The target is the cell division protein BolA from Alteromonadaceae, possibly a single domain of it. The binder is an antibody Fv, made up of the variable domains of a heavy chain (HC) and a light chain (LC).

Target sequence: MNLDEIKSLLAEAIEHEELTVEHEDNYYLAITIVSPLFEGLRSVKRQQMVYQPLNAMIADGTIHAVKIKAFTAEEWRMHKKLNF

Starting Fv: VH: QVQLQQSDAELVKPGASVKISCKASGYTFTNWRMHWAKQKPEQGLEWIGYIFPLNGKTKYNEKFKGKATLTADKSSSTAYMQLNSLTSEDSAVYFCKRGRTKHWGQGTTLTVSS VL: DIQMTQSPASLSVSVGETVTITCRASENIDNKLAWYQQKQGKSPQLLVYAASKLGDGVPSRFSGSGSGTQYSLKINSLQSEDFGSYYCQHYLGYPWTFGGGTRLEIK

Predicted structure:
Amino acid sequence: MNLDEIKSLLAEAIEHEELTVEHEDNYYLAITIVSPLFEGLRSVKRQQMVYQPLNAMIADGTIHAVKIKAFTAEEWRMHKKLNF
Amino acid sequence: QVQLQQSDAELVKPGASVKISCKASGYTFTNWRMHWAKQKPEQGLEWIGYIFPLNGKTKYNEKFKGKATLTADKSSSTAYMQLNSLTSEDSAVYFCKRGRTKHWGQGTTLTVSS
Amino acid sequence: DIQMTQSPASLSVSVGETVTITCRASENIDNKLAWYQQKQGKSPQLLVYAASKLGDGVPSRFSGSGSGTQYSLKINSLQSEDFGSYYCQHYLGYPWTFGGGTRLEIK
Repeated sequence: MNLDEIKSLLAEAIEHEELTVEHEDNYYLAITIVSPLFEGLRSVKRQQMVYQPLNAMIADGTIHAVKIKAFTAEEWRMHKKLNF
Repeated sequence: QVQLQQSDAELVKPGASVKISCKASGYTFTNWRMHWAKQKPEQGLEWIGYIFPLNGKTKYNEKFKGKATLTADKSSSTAYMQLNSLTSEDSAVYFCKRGRTKHWGQGTTLTVSS
Repeated sequence: DIQMTQSPASLSVSVGETVTITCRASENIDNKLAWYQQKQGKSPQLLVYAASKLGDGVPSRFSGSGSGTQYSLKINSLQSEDFGSYYCQHYLGYPWTFGGGTRLEIK
């Protein structure tokens, strides 16, 4: 699986300030995305926005499972502070 | 492939209003803010504001409040900028731009002439 | 508002020369700075973002540098297609503001 290709796909699909894409293990793709667009959106909507560009790769088995952490800039600032 | 297609050049009289369109294709319109900028001949660029098409939220450069109104139509993936009470100072090329990315519309030339 | 002061306003140079254009922000912009090239009658084209990162497909003869309030765009070994106007822009916050531009002309 080419992480750079997935990162490029996501980066072109949704406005963001930060984006990281990593393997956690053989099964999980871990995505962290920081976007001002998430302000006022519930977690399920944020997940849907990030998941949708990946639908084809999930359907054909290229991506097994995805963990998505979707933050606003404010939430990310607080997250970094507490987890350093 | 991302494309931002703007409406044609306008020649209008002082005091009139104009509505410039920016039709987006090749991406999810509601996943990006749309920005607008003004460029006068021989002068630099000025940021006008943005709209977030998902919910209609806007932000304006204070200089353009009352002059510009930004709207978006999700069903047609089109952003609009209305300019009111036109004067010769409004004669310029106006651009739409998707977020902080490389994608700009081709520009719409507005000429305000008596 | 953050003021962007760009210099020089114009520059007449020959193909093959090396050019540096500078941009000064009125306050720290934390490398939230882009450089654009604009040909007459065309929209701006991204060259550099985040002060030093090249946009996709931008030739390596372009480079950006700087931090804090002082930033530069360098063009090594100018090509004939590099003539046109150049603008810096900060995007730390709103409003976005642009430098006054640099017109790069063939000597």

The site on BolA combines an acidic stretch, running from the helical Glu12 and Ala13 into a loop of Ile14, Glu15 and His16, with a nonpolar patch of Pro36, Leu37 and Leu41. The starting Fv reaches it through the three HC CDR loops. Binder residues always carry HC or LC, and numbered residues without a prefix belong to the target. Numbering is sequential along each chain and follows no antibody scheme.

All structures and outcomes here are computed, with no affinity measurement behind them. Each round makes substitutions in the best design so far, called the template, and is compared with it.

Round 1 tests HC M34L/L54Y. HC Met34 in CDR-H1 has no lasting contact with the target, while HC Leu54 in CDR-H2 rests against Leu41. The pair underperforms in silico and is dropped. HC Tyr54 still lies against Leu41, and HC Leu34 stays out of the interface, so the contacts offer little explanation. A bulkier ring may fit less well, or the loop may be supported differently from within.

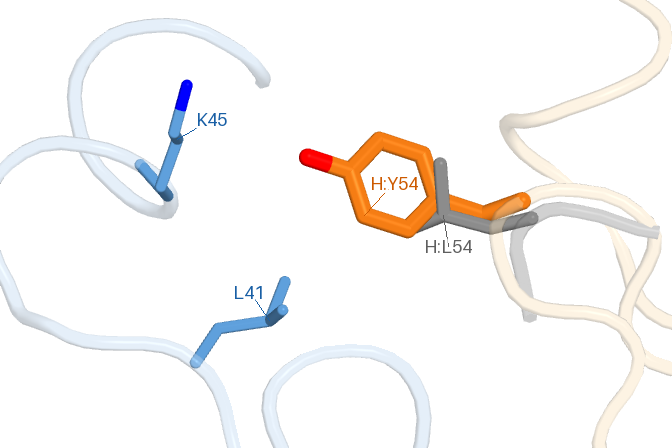
HC L54Y beside target Leu41 and Lys45, with the old side chain in gray, the new one in orange and target residues in blue. Throughout, dashed lines are the polar contacts of just the one model drawn; the text counts only contacts that most of the models share.

Round 2 makes HC F52W/G99E. HC Phe52 in CDR-H2 sits on Leu37, and HC Gly99 in CDR-H3 just grazes Glu15. The combination is predicted to destabilize the complex severely, and the template is kept. No reliable binding arrangement emerges. A new carboxylate near Glu15 could be repelled, and tryptophan could crowd Leu37, but the two effects cannot be separated.

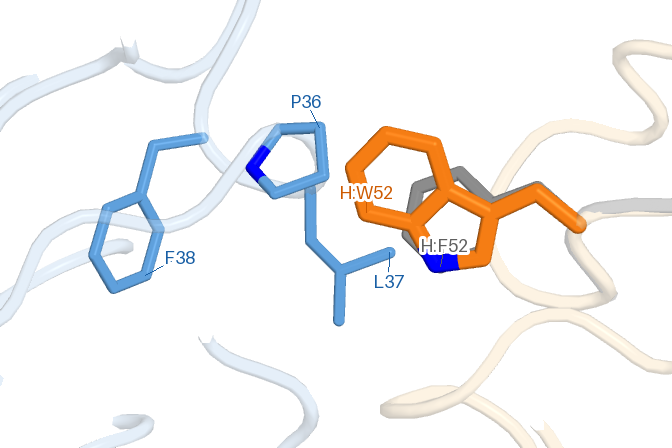
HC F52W, overlaid on the template's pose, with target Pro36, Leu37 and Phe38.

In round 3 the substitutions are HC N31Q/G99T. HC Asn31 in CDR-H1 hydrogen bonds to the Ala13 backbone, lies against Ile14 and makes a main-chain hydrogen bond with Glu15, the residue that HC Gly99 brushes. This variant underperforms the template in silico and is set aside. HC Gln31 keeps the Ile14 contact and the main-chain bond and reaches Met49, but loses the bond to Ala13. HC Thr99 hardly engages Glu15. The flexible, polar glutamine may gain too little packing to repay the lost bond, although threonine could also contribute.

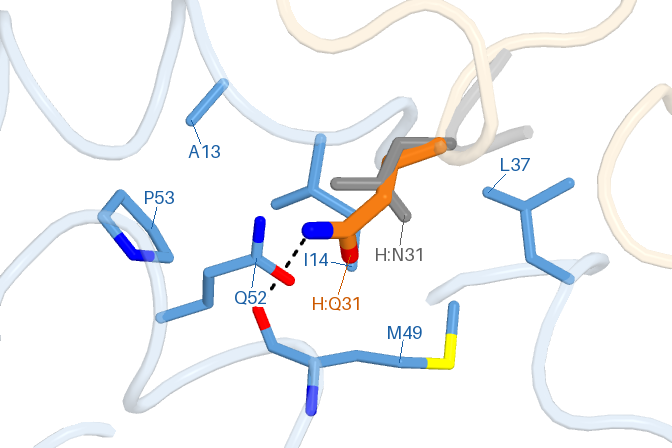
HC N31Q with target Ala13, Ile14, Leu37, Met49, Gln52 and Pro53.

Round 4 combines HC N31Q/F52D/R98G. In the template, HC Asn31 holds the Ala13 to Glu15 segment, HC Phe52 covers Leu37, and HC Arg98 in CDR-H3 forms a salt bridge with Glu12. A large destabilization of the complex is predicted, so nothing is carried forward. The Fv cannot be placed with confidence. Putting a charge against a leucine and removing the partner of Glu12 are both plausible costs, and both make the binder more negative opposite an acidic site.

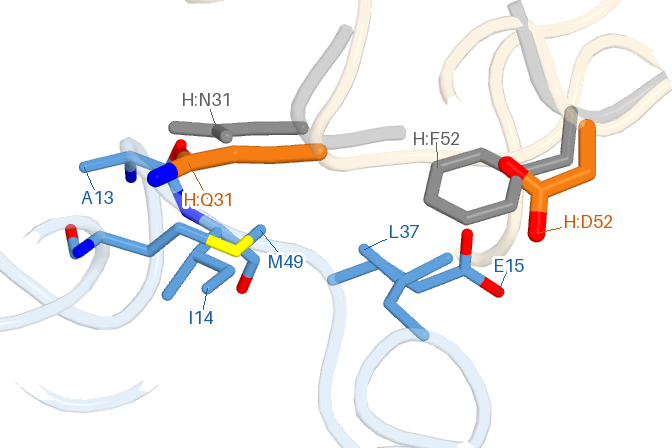
HC N31Q and F52D, overlaid on the template's pose, with target Ala13, Ile14, Glu15, Leu37 and Met49.

Round 5 tries HC N31T/L54V/R98V, replacing the asparagine that bonds to Ala13, the leucine on Leu41 and the arginine paired with Glu12. In silico the variant underperforms by a wide margin and is discarded. Its position on the target is again uncertain. All three new side chains branch at the beta carbon and have little reach, so they may fail to meet the old partners. Both rounds that remove HC Arg98 fare badly, but neither tests that change alone.

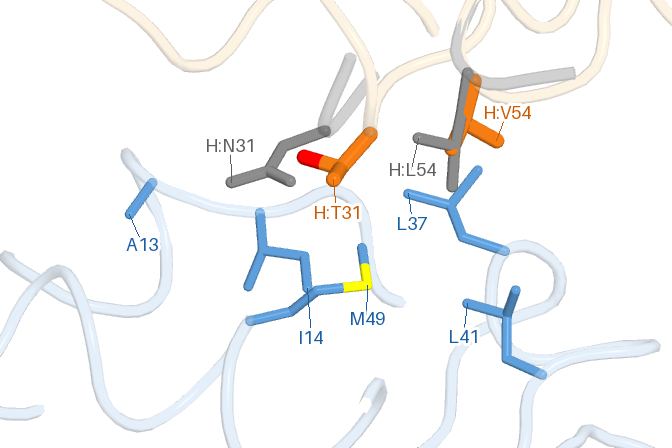
HC N31T and L54V, overlaid on the template's pose, with target Ala13, Ile14, Leu37, Leu41 and Met49.

Round 6 pairs HC L54K with LC K32E. HC Leu54 contacts Leu41, whereas LC Lys32 in CDR-L1 has no regular partner on the target. Together they are predicted to destabilize the complex strongly, and the template stands. There is no dependable model of the new contacts. Lysine may be a poor match for the nonpolar surface around Leu41, and the LC charge reversal may be unfavorable near an acidic target even without direct contact.

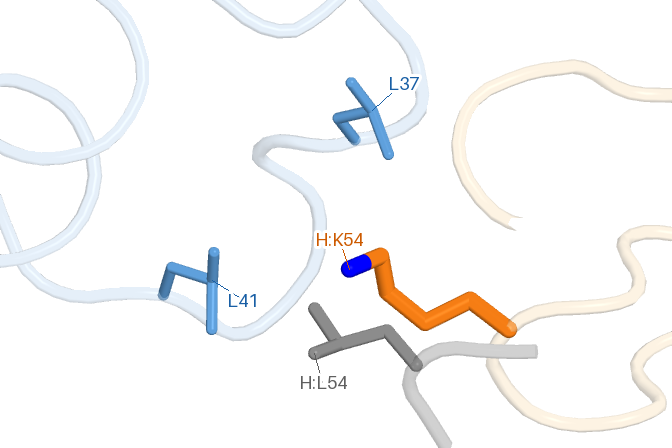
HC L54K with target Leu37 and Leu41.

Round 7 takes HC L54Y by itself, changing only the leucine that lies on Leu41. The single substitution underperforms in silico and is not kept. HC Tyr54 makes only glancing contact with Leu41 and Lys45. The flat, hydroxyl-tipped ring probably nests less well here than leucine does, which could also account for round 1 without any effect of HC M34L.

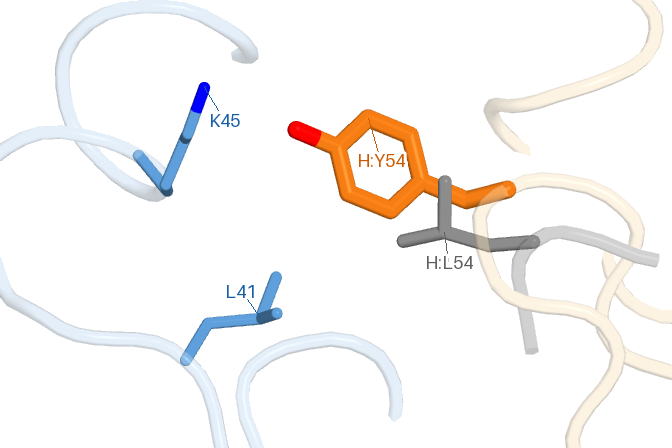
HC L54Y with target Leu41 and Lys45.

Round 8 introduces HC F52I/T58A, both in CDR-H2. HC Phe52 leans on Leu37, and HC Thr58 makes no consistent contact. The pair is predicted to stabilize the complex and becomes the template. HC Ile52 only skims Leu37, and HC Ala58 remains off the target. Nearby, HC Leu54 gains packing against Leu37 and Met49, while HC Arg33 loses its contact with Leu37. Removing the ring may let the loop settle differently on the nonpolar patch, though an indirect effect of the alanine is also possible.

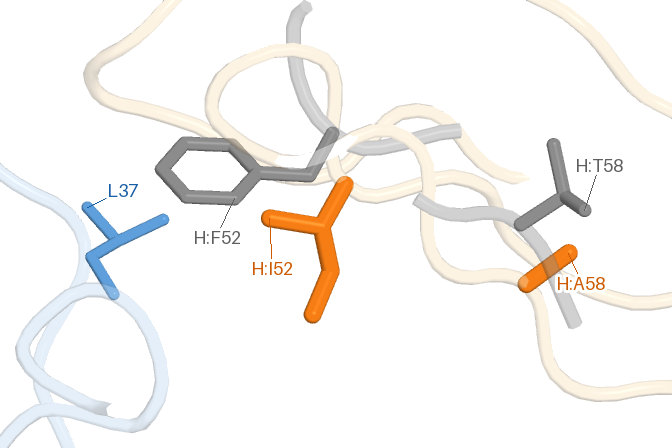
HC F52I and T58A with target Leu37.

Round 9 tests HC K57N, at a CDR-H2 lysine that forms a salt bridge with Glu39 in the current template. The variant performs about the same in silico, so the lysine stays. HC Asn57 has no persistent target contact. The lost bridge seems to be worth little, as is common for ion pairs exposed to water at the rim of an interface.

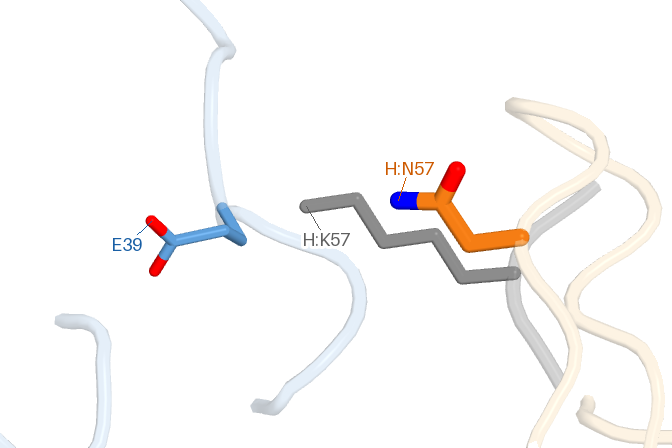
HC K57N with target Glu39.

Round 10 brings together HC T30Y/I52L/G99P. The old contacts are all light: HC Thr30 in CDR-H1 and HC Ile52 brush Leu37, and HC Gly99 brushes Glu15. The set is predicted to destabilize the complex greatly and is dropped. HC Tyr30 grazes Gln52, HC Leu52 packs against Leu37, and HC Pro99 meets Glu15. Elsewhere, HC Thr28 gains a main-chain bond with Glu12 and contact with Ala13, and HC Trp32 bonds to the Glu12 backbone but stops packing against Ala13. HC Leu54 loses Leu37 and Met49. The pattern suggests a shifted binder whose new contacts do not repay those it gives up.

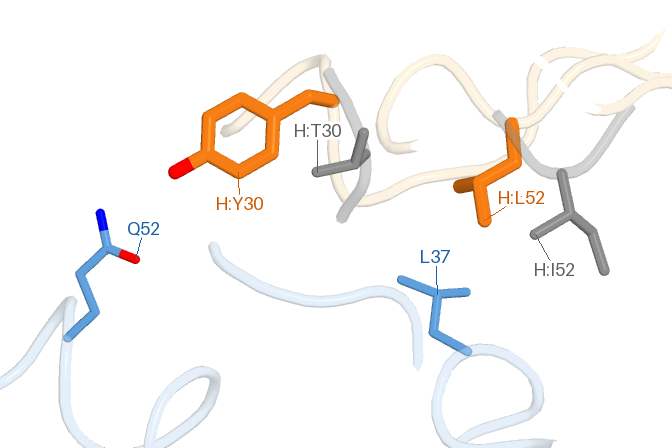
HC I52L and T30Y with target Leu37 and Gln52.

Round 11 makes HC I52V/G99R along with LC G55A. HC Ile52 and HC Gly99 have only marginal contact with Leu37 and Glu15, respectively, and LC Gly55 in CDR-L2 has no steady partner. This design outperforms the template in silico, and all three substitutions are carried forward. HC Arg99 forms salt bridges with Glu15 and with Glu17 in the adjoining strand. HC Val52 still just reaches Leu37, and LC Ala55 stays clear of the target. HC Leu54 loses Leu37, and HC Arg100 loses its hydrogen bond to the His16 backbone. Positive charge beside the glutamates is a likely source of the gain, but it is not isolated from the other changes.

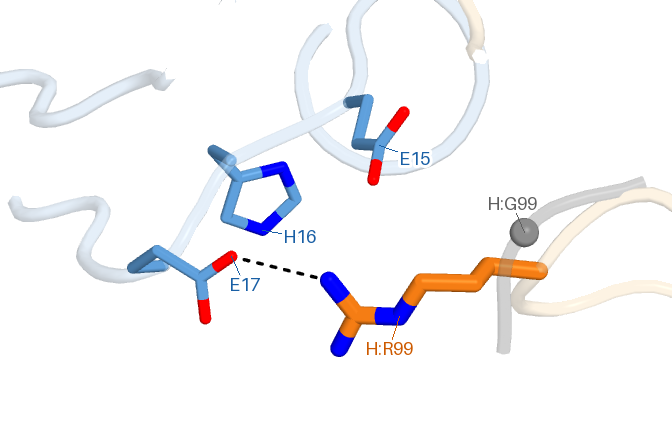
HC G99R with target Glu15, His16 and Glu17.

Round 12 tests HC N31S/R99K with LC A55H. HC Asn31 still bonds to Ala13 and lies on Ile14, HC Arg99 bridges Glu15 and Glu17, and LC Ala55 is outside the interface. The variant underperforms in silico, leaving the template unchanged. HC Ser31 retains only the main-chain bond with Glu15, HC Lys99 scarcely meets Glu15, and LC His55 finds no partner. Serine may be too small to cover the surface at Ala13 and Ile14, but this round alone cannot assign the loss.

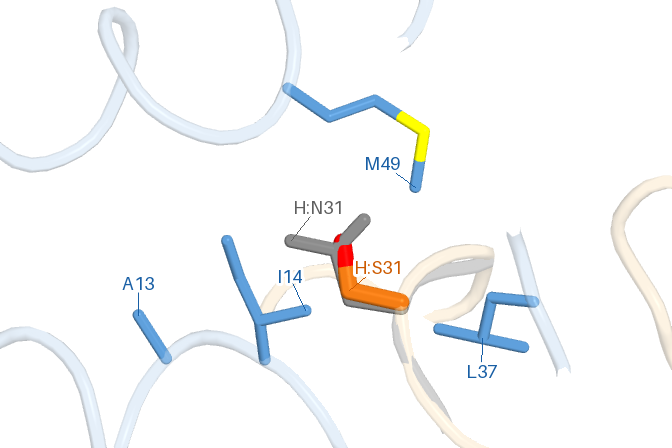
HC N31S with target Ala13, Ile14, Leu37 and Met49.

Round 13 combines HC N31S with LC P95Q. HC Asn31 has the same contacts along Ala13 to Glu15, and LC Pro95 in CDR-L3 has no sustained contact. The prediction is a sharply destabilized complex, and neither change is kept. HC Ser31 holds Ile14 and the main-chain bond but lacks the bond to Ala13, and HC Arg99 loses its bridge to Glu15. LC Gln95 does not engage the target. The contacts do not readily explain so large a drop. Proline at this position commonly shapes CDR-L3, so its removal may act indirectly.

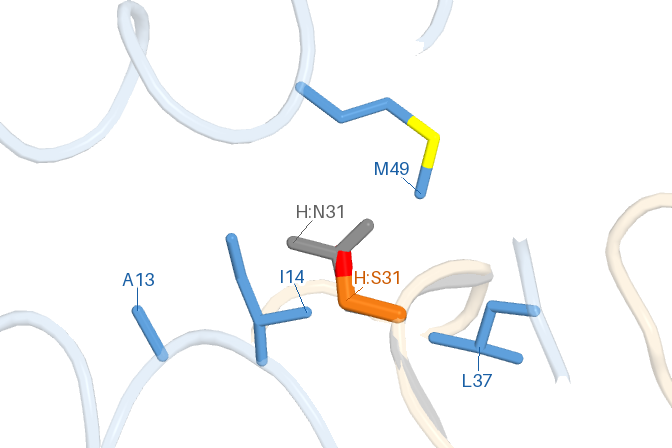
HC N31S with target Ala13, Ile14, Leu37 and Met49.

Round 14 is the single substitution HC N31F, replacing the amide that bonds to the Ala13 backbone and lies against Ile14. It is predicted to stabilize the complex and enters the template. HC Phe31 packs against Ala13, Ile14, Met49 and Gln52, and the main-chain bond with Glu15 survives. The ring appears to fill a largely nonpolar recess between the Ile14 loop and the helix carrying Met49, burying enough surface to outweigh the lost side-chain hydrogen bond.

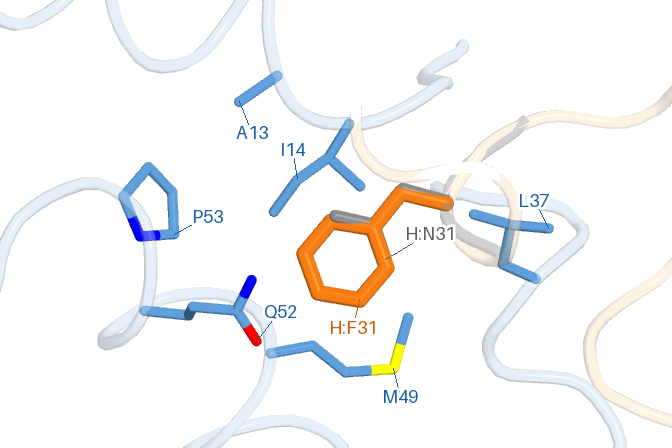
HC N31F with target Ala13, Ile14, Leu37, Met49, Gln52 and Pro53.

Round 15 tries HC T28S/F31Y in CDR-H1. HC Thr28 lightly touches Gln52, and HC Phe31 spans Ala13, Ile14, Met49 and Gln52. In silico the pair underperforms, and it is set aside. HC Tyr31 keeps Ile14, Met49 and the main-chain bond but loses Ala13 and Gln52, while HC Ser28 now lies on Ala13. HC Trp32 comes off Ala13 and moves its hydrogen bond to the Glu12 backbone, and HC Leu54 regains Leu37. The added hydroxyl may displace the loop, though the serine could share responsibility.

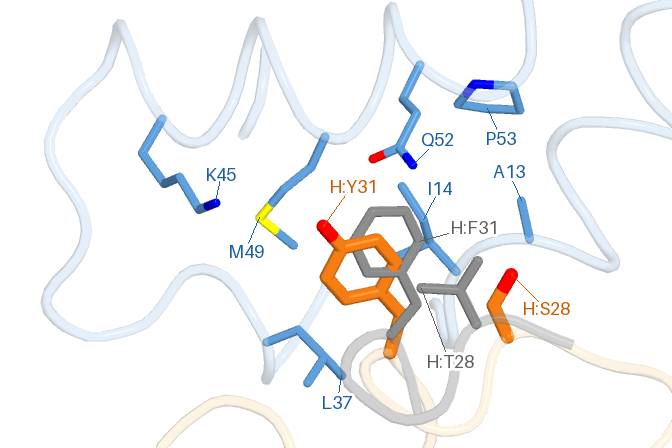
HC F31Y and T28S with target Ala13, Ile14, Leu37, Lys45, Met49, Gln52 and Pro53.

Round 16 makes HC F31L, exchanging the ring in that recess for an aliphatic side chain. The change is predicted to destabilize the complex, so phenylalanine stays. HC Leu31 preserves the contacts with Ala13, Ile14 and Met49 and the bond with Glu15, but does not reach Gln52. It has suitable nonpolar chemistry yet probably fills the space less completely.

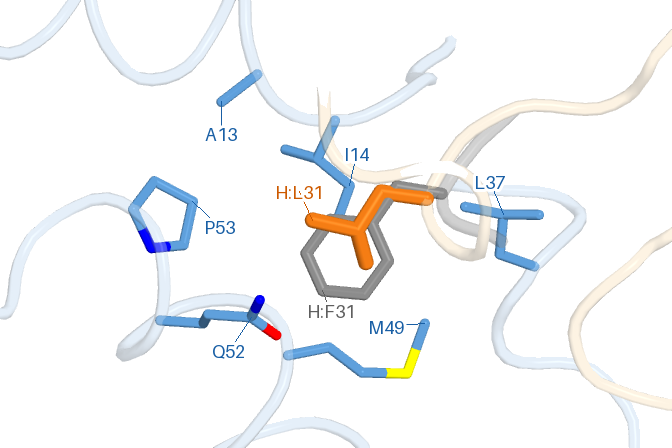
HC F31L with target Ala13, Ile14, Leu37, Met49, Gln52 and Pro53.

Round 17 tests HC F31V, again replacing the ring that stretches from Ala13 to Gln52. Valine underperforms heavily in silico and is not retained. No trustworthy bound arrangement is found. A short, beta-branched side chain would likely leave much of the recess empty while offering none of the hydrogen bonding that asparagine provides.

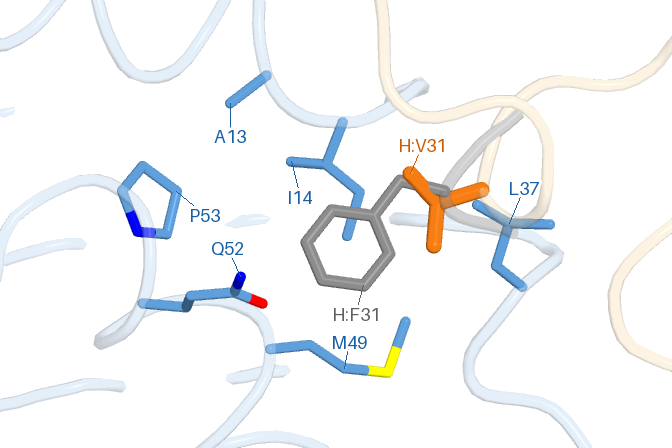
HC F31V with target Ala13, Ile14, Leu37, Met49, Gln52 and Pro53.

Round 18 examines HC R99K alone, at the arginine paired with Glu15 and Glu17. The substitution is predicted to leave the stability of the complex essentially unchanged, and arginine remains in the template. HC Lys99 only brushes Glu15 and forms no salt bridge. Positive charge in this neighborhood may therefore matter more than exact pairing. The result also suggests that the loss in round 12 comes from HC N31S, LC A55H or the combination.

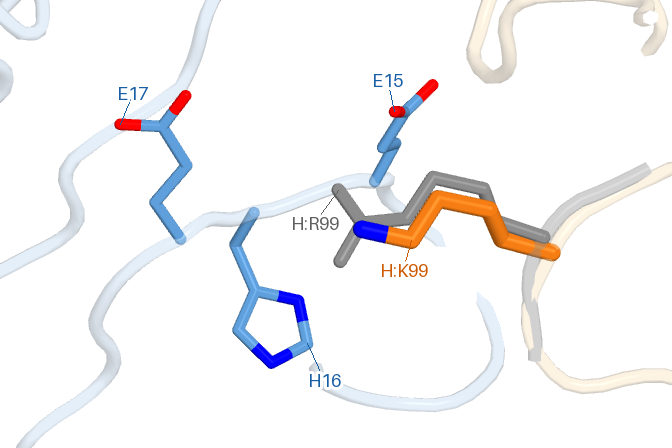
HC R99K with target Glu15, His16 and Glu17.

The best design overall is the template from round 14, which carries HC N31F/F52V/T58A/G99R and LC G55A. It far outperforms the starting Fv in silico, and its interface is predicted with confidence.

Final Fv: VH: QVQLQQSDAELVKPGASVKISCKASGYTFTFWRMHWAKQKPEQGLEWIGYIVPLNGKAKYNEKFKGKATLTADKSSSTAYMQLNSLTSEDSAVYFCKRRRTKHWGQGTTLTVSS VL: DIQMTQSPASLSVSVGETVTITCRASENIDNKLAWYQQKQGKSPQLLVYAASKLADGVPSRFSGSGSGTQYSLKINSLQSEDFGSYYCQHYLGYPWTFGGGTRLEIK

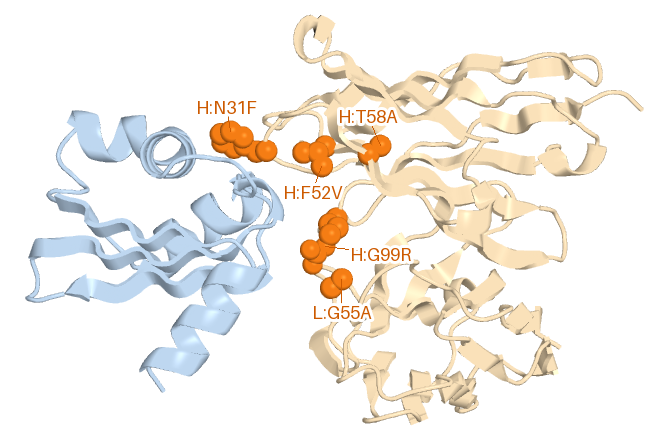
The whole final complex, with the target in pale blue, the binder in pale orange and side chains that differ from the start as orange spheres.

The predictions favor a binder anchored by CDR-H1 along the target's Glu12 to Glu15 segment. HC Phe31 is the best-supported choice, combining a main-chain bond to Glu15 with a large nonpolar ring against Ala13, Ile14, Met49 and Gln52. HC Trp32 covers the segment and bonds to the Ala13 backbone, while HC Arg33 pairs with Glu15 and lies on Pro36, although neither is varied in these rounds. In CDR-H3, the models favor arginine or lysine at HC 99 near Glu15 and Glu17, with HC Arg100 resting on His16. In CDR-H2, they favor leucine at HC 54, which ends up against Met49, and the improved designs carry isoleucine or valine at HC 52. The salt bridge from HC Lys57 appears dispensable, and the LC has no steady contact in the final complex.

The predictions argue against smaller side chains in place of HC Phe31 and against tyrosine at HC 54. On weaker evidence, from combined substitutions only, they also disfavor tyrosine at HC 31, added negative charge, charged side chains facing Leu37 and Leu41, and the loss of HC Arg98 or LC Pro95.